The chemical problem at this site was how to hold a surface made mostly of loop, where prolines and a leucine lay among acidic side chains and backbone groups available for hydrogen bonding. The target was a GNAT family acetyltransferase from Penicillium, possibly a single domain of it, and the binder was a helical miniprotein of 90 residues.

Target sequence: MNSLESERLYFRVWDSSRDEEWYFAMHSDPKIFYNTSKSIFQPMKKNSVKPIIKEIETALLGVVICKKPSLNTAEDPPASESERIGILIIKNIPPSQVQNRCADLGIELRPDAQGQGYGTEVLRWALNWAFNMANLHRVQLEVYGWNETALKVYHKVGFQEEGRLRKAVWRDGQWWDEILMGVLQEEWSL

Starting binder sequence: GKTLEELAKLLPPDTVQYLNLLAEEVVKKFMEKGKPVVTRKQARKIIKRYAPKASEEEIKKQMDYLTTKVGELLAKAGAGKAEDAFYKDN

A model of the two together, with the target as the first chain:
């Protein structure tokens, strides 16, 4: 029944009329931008996220990650209690490559939602969807070498390192590797 | 009153998804504590936070759905009626 939820979270379709302004605010936070983009950090216009939004809108799976409703009795919950905590995307497969059944995964969690196991929870849900619902053969992603927390989470859920672009990304005064990781349907257990 | 299915047709699918989860949480906490856990006014505030641009008519439809779903879940569990899960407003 609840294939669109996990223990603490639920997943709903992206709606640009509801989500675009919120996503811009989240994505332009330096803590998010540094972990999700190779681009130089600089003040952003709202138009700078439009290509990403189009990618979410056309994805195999493009969802807003939401916390399940709480019966918290606080009358005016803080802004940080917004139920939207992030975005999960499994990107569209180019038509010329559909036979590979291989898709790129991306995840962004707002900073105050990090460090609480939500990343692991989301990724397990997403990989279950990818392998048991969408019948994908393979899911892959890229992660930057400075992002040790994400690397640990990806390994924990079953991603394996498959390659490394040495010193491919300049960030904060030094060169960092871009790390390529993947997981196969045959490796996935429920 | 309208059936749950009829009420669901008046609402966007993602709103129905949210309200089902909210109803489940209400019932879960009610059964854990053996007493009401939220007023109808507080439940309405939770719904308004989810749908801040919703009209009062849309909020009413969502409250009707929530109340009906809570009642259905309680009846399935043999644990009471929707009224039992909500405190009376002060």
């Amino acid at each position: 029944m609840n294939s669109l939820e996990s223990e603490r979270l639920y997943f709903r379709v992206w709606d640009s009329s509801r989500d675009e302004e919120w996503y811009f605010a989240m994505h332009s936070d330096p803590k998010i931008f540094y972990n999700t983009s190779k681009s130089i950090f600089q003040p952003m216009k709202k138009n700078s996220v439009k290509p990403i939004i189009k990618e979410i809108e056309t994805a195999l799976l493009g969802v807003v990650i939401c916390k399940k409703p709480s019966l918290n009795t606080a009358e005016d919950p803080p802004a940080s209690e917004s139920e939207r905590i992030g975005i999960l995307i499994i990107k569209n497969i180019p038509p010329s490559q559909v036979q590979n059944r291989c898709a790129d995964l991306g995840i962004e969690l707002r900073p105050d939602a990090q460090g609480q196991g939500y990343g692991t929870e989301v990724l397990r849900w997403a990989l279950n969807w990818a392998f048991n619902m969408a019948n994908l053969h393979r899911v892959q992603l890229e992660v930057y070498g400075w992002n040790e927390t994400a690397l640990k989470v990806y390994h924990k859920v079953g991603f394996q390192e498959e390659g490394r672009l040495r010193k491919a990304v300049w960030r904060d005064g030094q060169w960092w590797d871009e790390i390529l990781m993947g997981v196969l349907q045959e490796e996935w257990s429920l | 009153g309208k059936t749950l299915e009829e009420l669901a047709k008046l609402l966007p699918p993602d709103t129905v998804q949210y309200l089902n989860l909210l109803a489940e949480e209400v019932v879960k906490k009610f059964m854990e504590k053996g007493k009401p856990v939220v007023t109808r006014k507080q439940a309405r505030k939770i719904i308004k936070r989810y749908a801040p641009k919703a009209s009062e008519e849309e909020i009413k439809k969502q409250m009707d759905y929530l109340t009906t779903k809570v009642g259905e879940l309680l009846a399935k569990a043999g644990a009471g009626k929707a009224e039992d899960a909500f405190y009376k407003d002060n």

Nothing was measured at the bench: all structures and outcomes came from computation.

At the start, binder helix 2 ran past target Arg18, Tyr10 and Phe11 to Pro69 and Leu71 of the long loop. Helix 3 met that loop at target Leu71, Glu75, Pro77 and Glu83. Each round changed the parent, meaning the best binder up to that point. Residues below belong to the binder unless identified as the target's.

Round 1 put phenylalanine in place of Ile46 in helix 3, and the design ranked higher. Isoleucine had reached only target Leu71, whereas the ring also lay against target Pro69 and Pro77. Aromatic faces pack well on proline, so the gain probably came from bridging separate parts of the loop. Helix 2 also gained contacts with target Leu4, Lys68 and Ser70. Phe46 was carried forward.

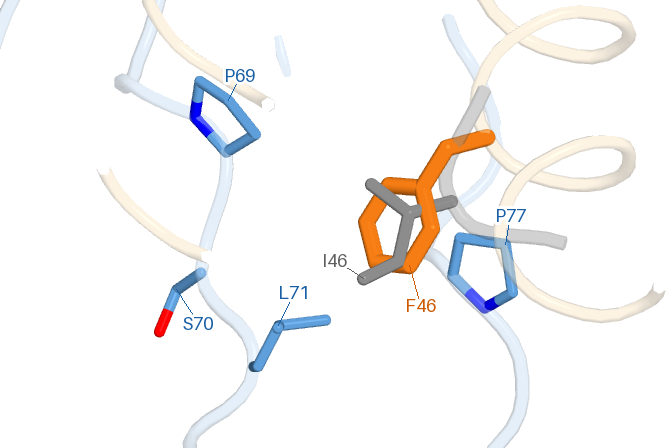
Phenylalanine (orange) in place of Ile46 (gray), with target Pro69, Ser70, Leu71 and Pro77 in blue. The close-ups each come from a single predicted structure, whose polar contacts are dashed; the text follows the consensus of the predictions, so the two can differ.

Round 2 combined tyrosine in place of Leu22, phenylalanine in place of Glu25, arginine in place of Lys29 and leucine in place of Phe46; predicted binding was much weaker. The original residues had gripped the target from Pro69 to Asn72, with Glu25 and Lys29 supplying hydrogen bonds. The variant could not be placed reliably, so its new contacts were unknown.

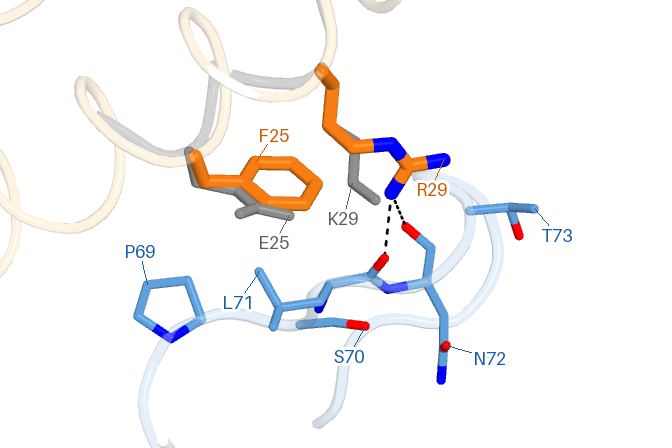
Phenylalanine in place of Glu25 and arginine in place of Lys29, beside target Pro69 through Thr73.

In round 3, tyrosine in place of Glu25, leucine in place of Val26, glutamine in place of Phe46 and asparagine in place of Arg49 came out far behind in the prediction. Positions 25 and 26 kept their contacts. Gln46, however, touched only target Leu71, and Asn49 gave up the arginine's hold on target Pro77 and Pro78. Lost proline packing was a plausible cause, though no substitution was isolated.

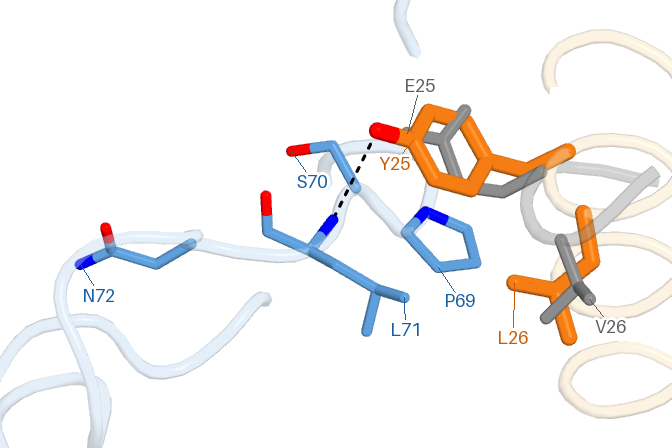
Tyrosine in place of Glu25 and leucine in place of Val26, near target Pro69, Ser70, Leu71 and Asn72.

Round 4 introduced arginine in place of Gln42, serine in place of Arg49, asparagine in place of Tyr50 and isoleucine in place of Thr67, which together were predicted to stabilize the complex. Gln42 had lacked a steady partner, but Arg42 hydrogen-bonded to the backbone of target Thr73 and Glu75 and formed a salt bridge with target Asp76. A long, positively charged hydrogen-bond donor seemed well matched to this acidic stretch.

Ser49 stayed against target Pro77 and bonded to the backbone of target Pro78. Asn50 kept the backbone bond to target Arg18 and exchanged the tyrosine's packing there for further hydrogen bonding, while Ile67 lay off the interface. The credit belonged to the set, and all four passed into the parent.

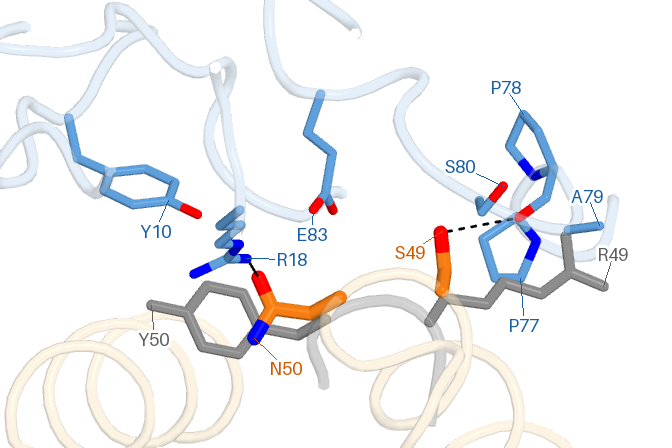
Serine in place of Arg49 and asparagine in place of Tyr50, with target Tyr10, Arg18, Pro77 and Pro78 among the neighbors.

Round 5, with alanine in place of Tyr18, methionine in place of Leu22, alanine in place of Val38 and asparagine in place of Ser49, ranked far lower. The parent's residues had covered target Tyr10, Pro69, Leu71 and Pro77. The alanines may have removed too much nonpolar surface, but there was no trustworthy model of the complex to confirm it.

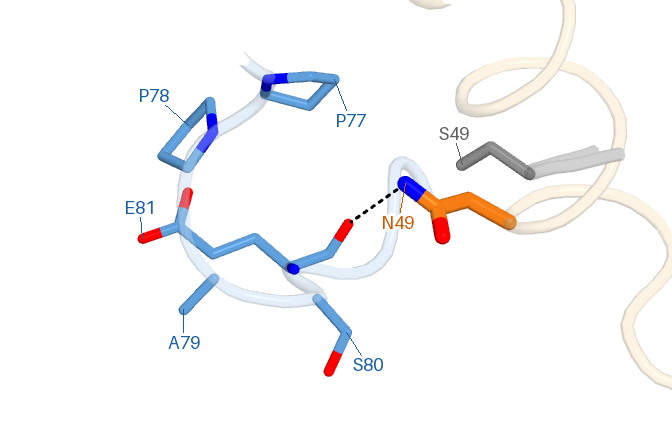
Asparagine in place of Ser49, alongside target Pro77 through Glu81.

Asparagine in place of Lys61, in round 6, left the ranking essentially unchanged. Neither side chain made lasting contact with the target from this helix 4 position, and the parent was retained.

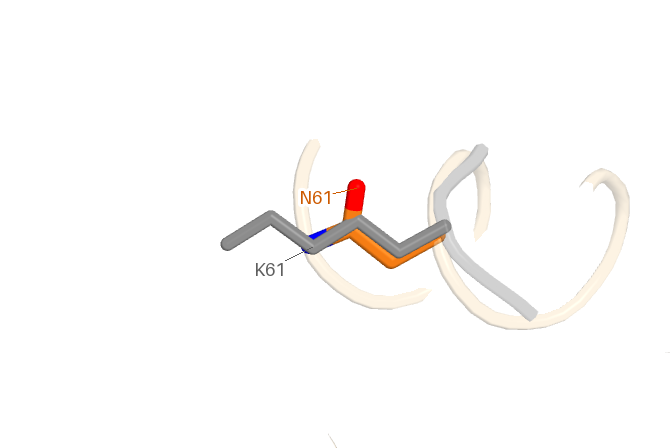
Asparagine in place of Lys61, with no target residue near enough to draw.

Round 7 tried alanine in place of Asp14, arginine in place of Gln17, arginine in place of Glu25 and isoleucine in place of Val37, and was far inferior by the score. Alanine could not keep Asp14's salt bridge to target Arg18, and both Gln17 and Glu25 had bonded to target backbone. Disrupting these polar anchors along helix 2 may explain why no clear binding arrangement emerged.

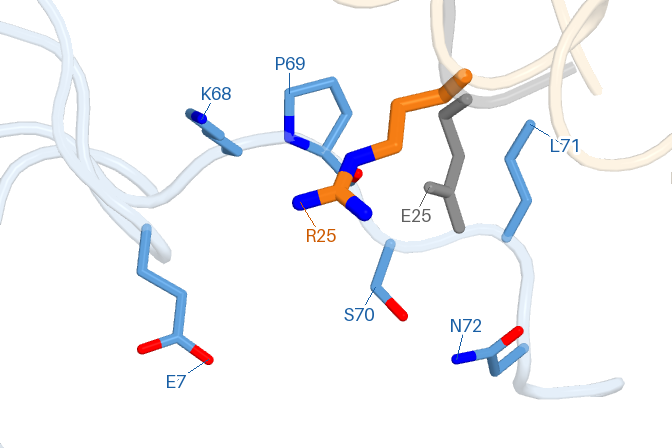
Arginine in place of Glu25, near target Glu7 and Lys68 through Asn72.

Round 8 placed leucine in place of Ile59 and came out about level with the parent. This helix 4 position stayed clear of the target. Leu21 traded contact with target Lys68 for target Glu5, to no evident effect, and the substitution was not kept from this round.

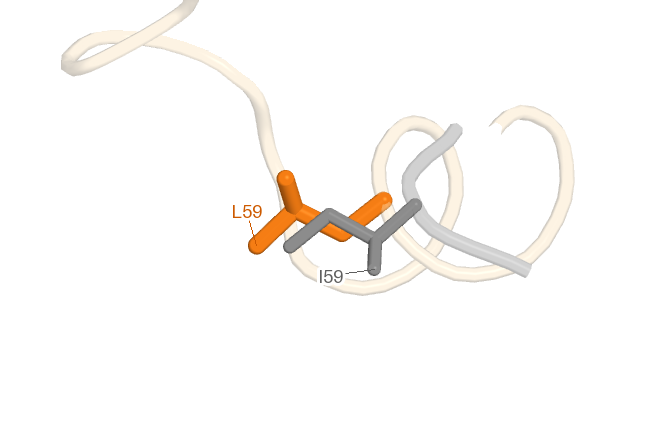
Leucine in place of Ile59, with no target residue in drawing range.

Tyrosine in place of Leu22, alone in round 9, was predicted to destabilize the complex greatly. Leucine had rested on target Pro69, and tyrosine reached target Leu71 as well. Yet Tyr18 lost target Pro69, Lys29 stopped packing against target Asn72, and Arg42 slipped off target Ala74. The larger ring apparently gained its contact at the expense of the surrounding fit.

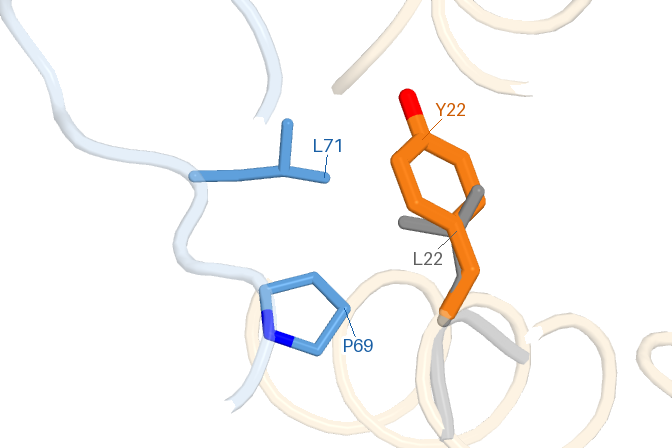
Tyrosine in place of Leu22, next to target Pro69 and Leu71.

Round 10 brought leucine in place of Ile59, methionine in place of Gln62, arginine in place of Lys69 and lysine in place of Tyr87, and came out ahead in the prediction. None of these positions, in helix 4 and a loop, held the target before or after. Elsewhere, Leu21 gained target Glu5, Val37 settled against target Leu71, and Arg42 bonded to the backbone of target Ala74. An indirect adjustment of the fold was possible, but direct contacts did not explain the gain, and Leu59 alone had been neutral. This variant became the parent.

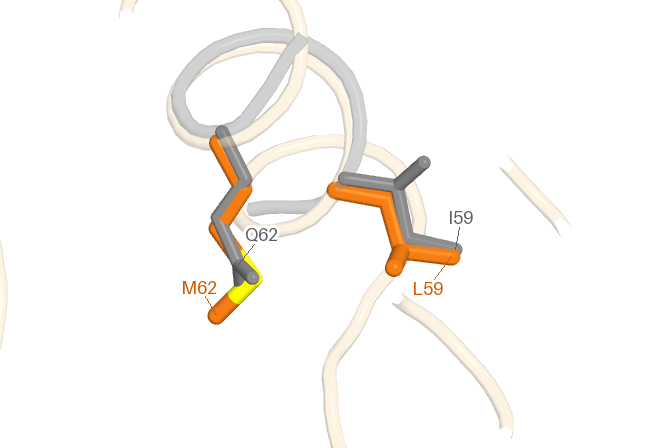
Leucine in place of Ile59 and methionine in place of Gln62, with no target residue close enough to show.

In round 11, glutamate in place of Asp14, proline in place of Tyr18, lysine in place of Phe46 and tyrosine in place of Asn50 made predicted binding far weaker. The variant's position on the target was uncertain. Proline may have distorted helix 2 where Tyr18 had covered target Tyr10 and Pro69, and lysine brought a charge to the position that had faced the loop's nonpolar cluster.

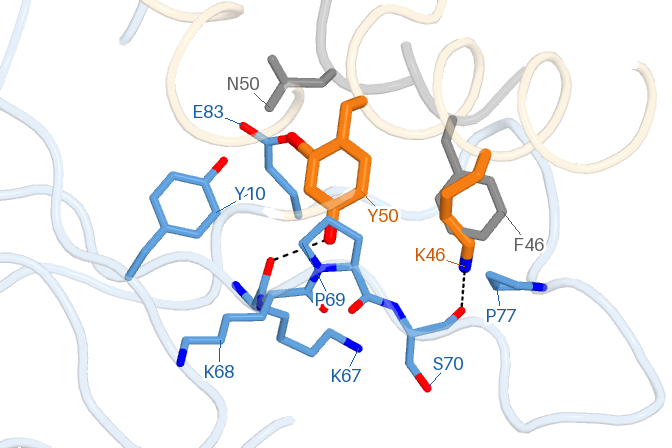
Tyrosine in place of Asn50 and lysine in place of Phe46, with neighbors including target Tyr10, Pro69, Pro77 and Glu83.

Round 12 used aspartate in place of Gln17, tryptophan in place of Leu21, glutamine in place of Lys29 and valine in place of Ser49, and ranked much lower. Leu21 had fitted among target Glu5, Tyr10, Lys68 and Pro69, a space perhaps too tight for tryptophan. The other replaced residues had all made hydrogen bonds to the target. With no dependable structure, these possible costs could not be separated.

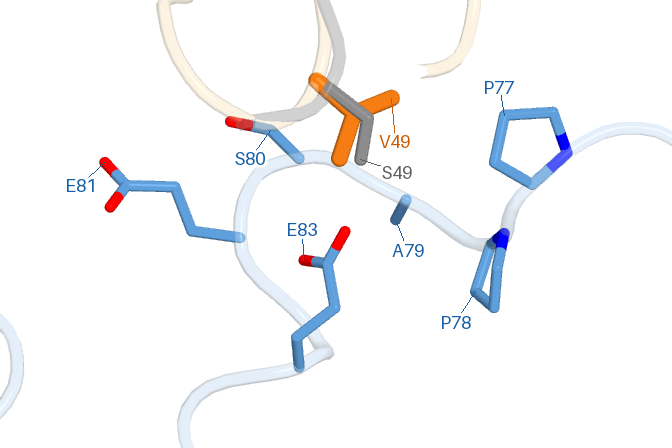
Valine in place of Ser49, overlaid on the parent's pose beside target Pro77 through Glu81 and Glu83.

With threonine in place of Arg42, round 13 was inferior by the score. Threonine rested against target Glu75 but made none of the arginine's bonds to the backbone of target Thr73, Ala74 and Glu75. Leu21, Lys29 and Lys45 also lost some packing. This single substitution showed that Arg42 mattered to the prediction, probably because its reach and its hydrogen-bond donors tied down the loop.

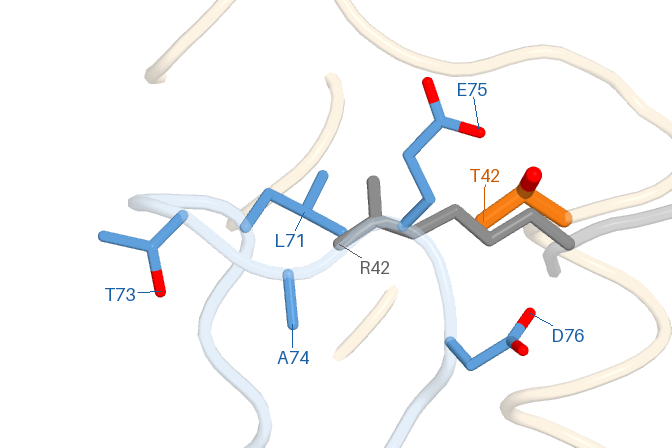
Threonine in place of Arg42, facing target Leu71 and Thr73 through Asp76.

Round 14 grouped lysine in place of Leu21, isoleucine in place of Val37, glutamate in place of Val38 and tyrosine in place of Phe46, and fell far behind in the prediction. Both valines had lain against target Leu71, and Leu21 against target Tyr10 and Pro69. Burying charges at such nonpolar contacts would probably be costly, although the variant's own interface remained unresolved.

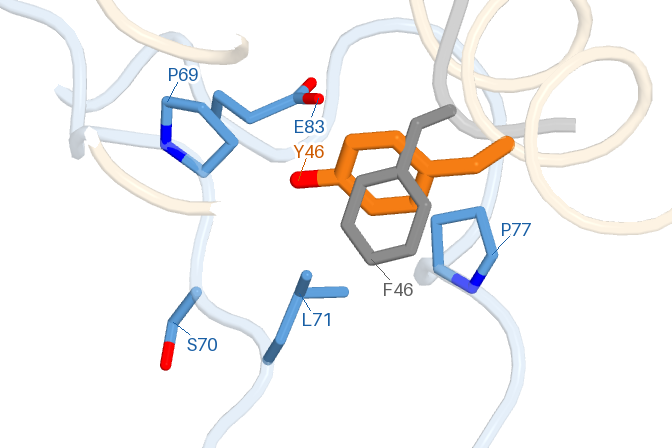
Tyrosine in place of Phe46, superimposed on the parent's pose near target Pro69, Ser70, Leu71, Pro77 and Glu83.

Predicted binding was much weaker in round 15, with histidine in place of Glu25. Histidine preserved the packing on target Ser70 and Leu71 and the bond to the latter's backbone, so local contacts did not explain the drop. Nearby Lys29 lost its packing on target Leu71 and Asn72, and Leu21 lost target Glu5, while Asp14, Gln17 and Phe46 gained contacts. Glutamate's negative charge may have helped position Lys29, one helical turn away.

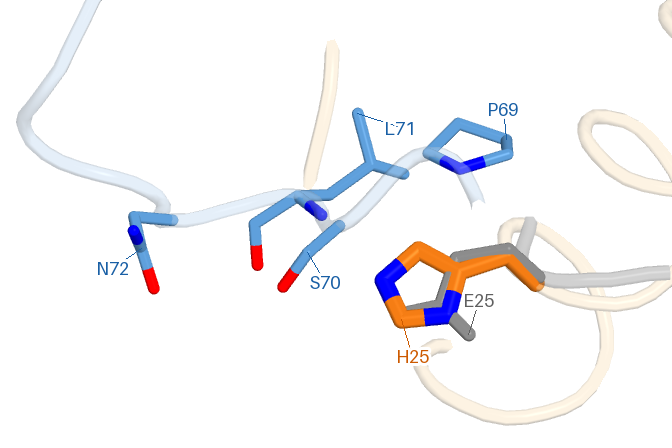
Histidine in place of Glu25, beside target Pro69, Ser70, Leu71 and Asn72.

Round 16 put tryptophan in place of Leu21 and tyrosine in place of each of Glu25, Val38 and Arg42, a set predicted to destabilize the complex severely. The parent's residues had lined the target loop from Lys68 to Glu75. No convincing docked arrangement was found, perhaps because the large rings crowded that loop while displacing its charged partners.

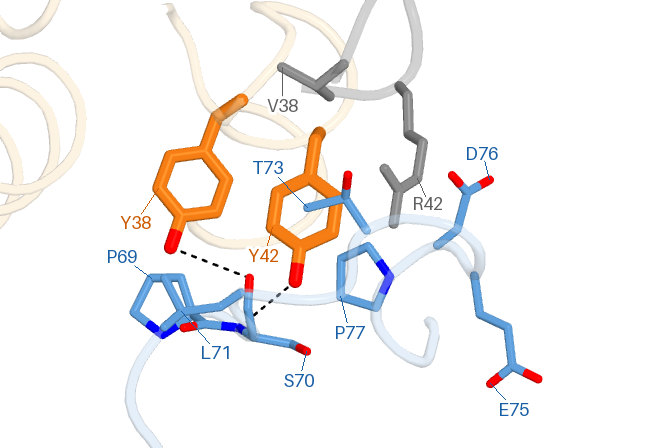
Tyrosine in place of both Arg42 and Val38, with target Leu71, Thr73, Glu75 and Asp76 among those drawn.

In round 17, tyrosine in place of Gln17, asparagine in place of Lys29, methionine in place of Phe46 and asparagine in place of Ser49 ranked far lower. Tyr17 bonded to target Glu5 instead of the backbone of target Phe11. Asn29 no longer reached target Asn72, Met46 lost target Pro77, and Asn49 only grazed the target from Ala79 to Glu83. The new tyrosine contacts seemingly could not offset a looser hold along the loop.

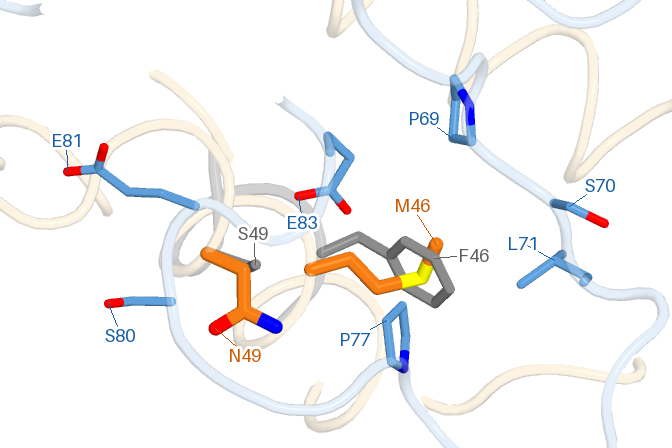
Asparagine in place of Ser49 and methionine in place of Phe46, near target Pro69, Leu71, Pro77 and Glu81.

Round 18 set tyrosine in place of each of Arg42, Lys45 and Phe46, with arginine in place of Asn50, and was greatly inferior by the score. Tyr46 added contact with target Pro78 and a bond to the backbone of target Ser70. However, Tyr42 kept backbone bonding only to target Glu75, and Tyr45 lost the salt bridge to target Asp76. Arg50 paired with target Glu83 but sat near the like charge of target Arg18, without the asparagine's hydrogen bonds. These polar losses probably outweighed the additions.

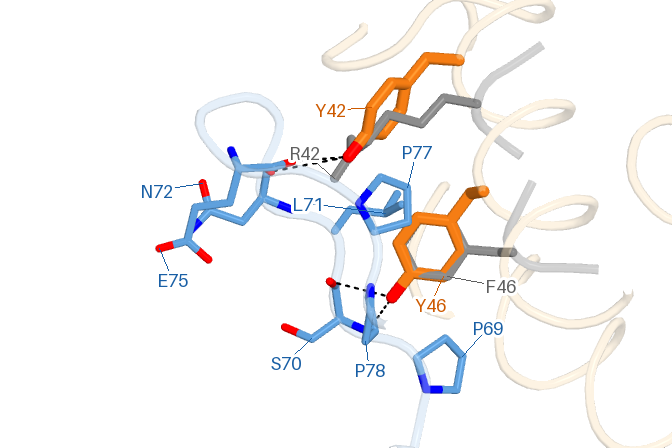
Tyrosine in place of both Arg42 and Phe46, with target Pro69 through Asn72, Glu75, Pro77 and Pro78.

The best design overall was that of round 10, which ranked far higher than the start and had a confidently predicted interface. It carried Phe46 from round 1, Arg42, Ser49, Asn50 and Ile67 from round 4, and Leu59, Met62, Arg69 and Lys87 from round 10.

Final binder sequence: GKTLEELAKLLPPDTVQYLNLLAEEVVKKFMEKGKPVVTRKRARKFIKSNAPKASEEELKKMMDYLITRVGELLAKAGAGKAEDAFKKDN

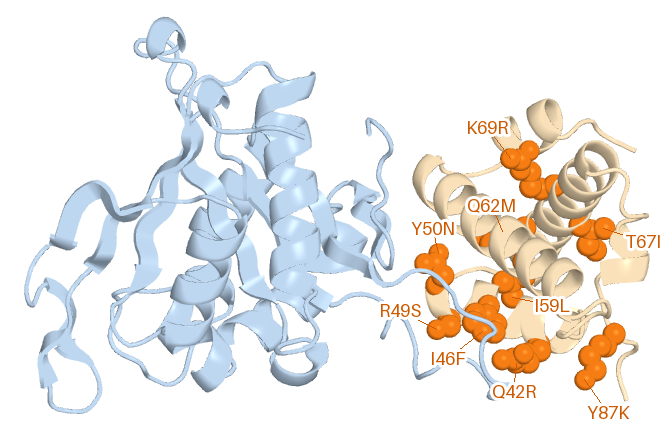
The whole final complex, with the target pale blue, the binder pale orange and side chains that differ from the start as orange spheres.

The predictions favored a snug nonpolar cradle for target Pro69, Leu71 and Pro77. Phenylalanine at binder position 46 spanned that cluster, supported by Leu22 on target Pro69 and by Val26, Val37 and Val38 on target Leu71. Tyr18 and Leu21 extended the packing to target Tyr10.

Around this core they favored polar side chains able to bond to target backbone: arginine at 42 and glutamate at 25, both supported by single substitutions, along with Gln17 and Ser49. Asp14 and Asn50 held target Arg18, Lys29 held target Asn72, and Lys45 held target Asp76. Apart from 25 and 42, these polar positions were changed only in groups, so their individual worth was less certain.

The clearest things to avoid were tyrosine at 22, histidine at 25 and threonine at 42. Combinations that put charges into the nonpolar core or crowded the loop with large rings also ranked poorly, whereas the helix 4 positions tried tolerated change. In these predictions, a side chain that added contacts of its own was of little use if its neighbors lost their hold on the loop.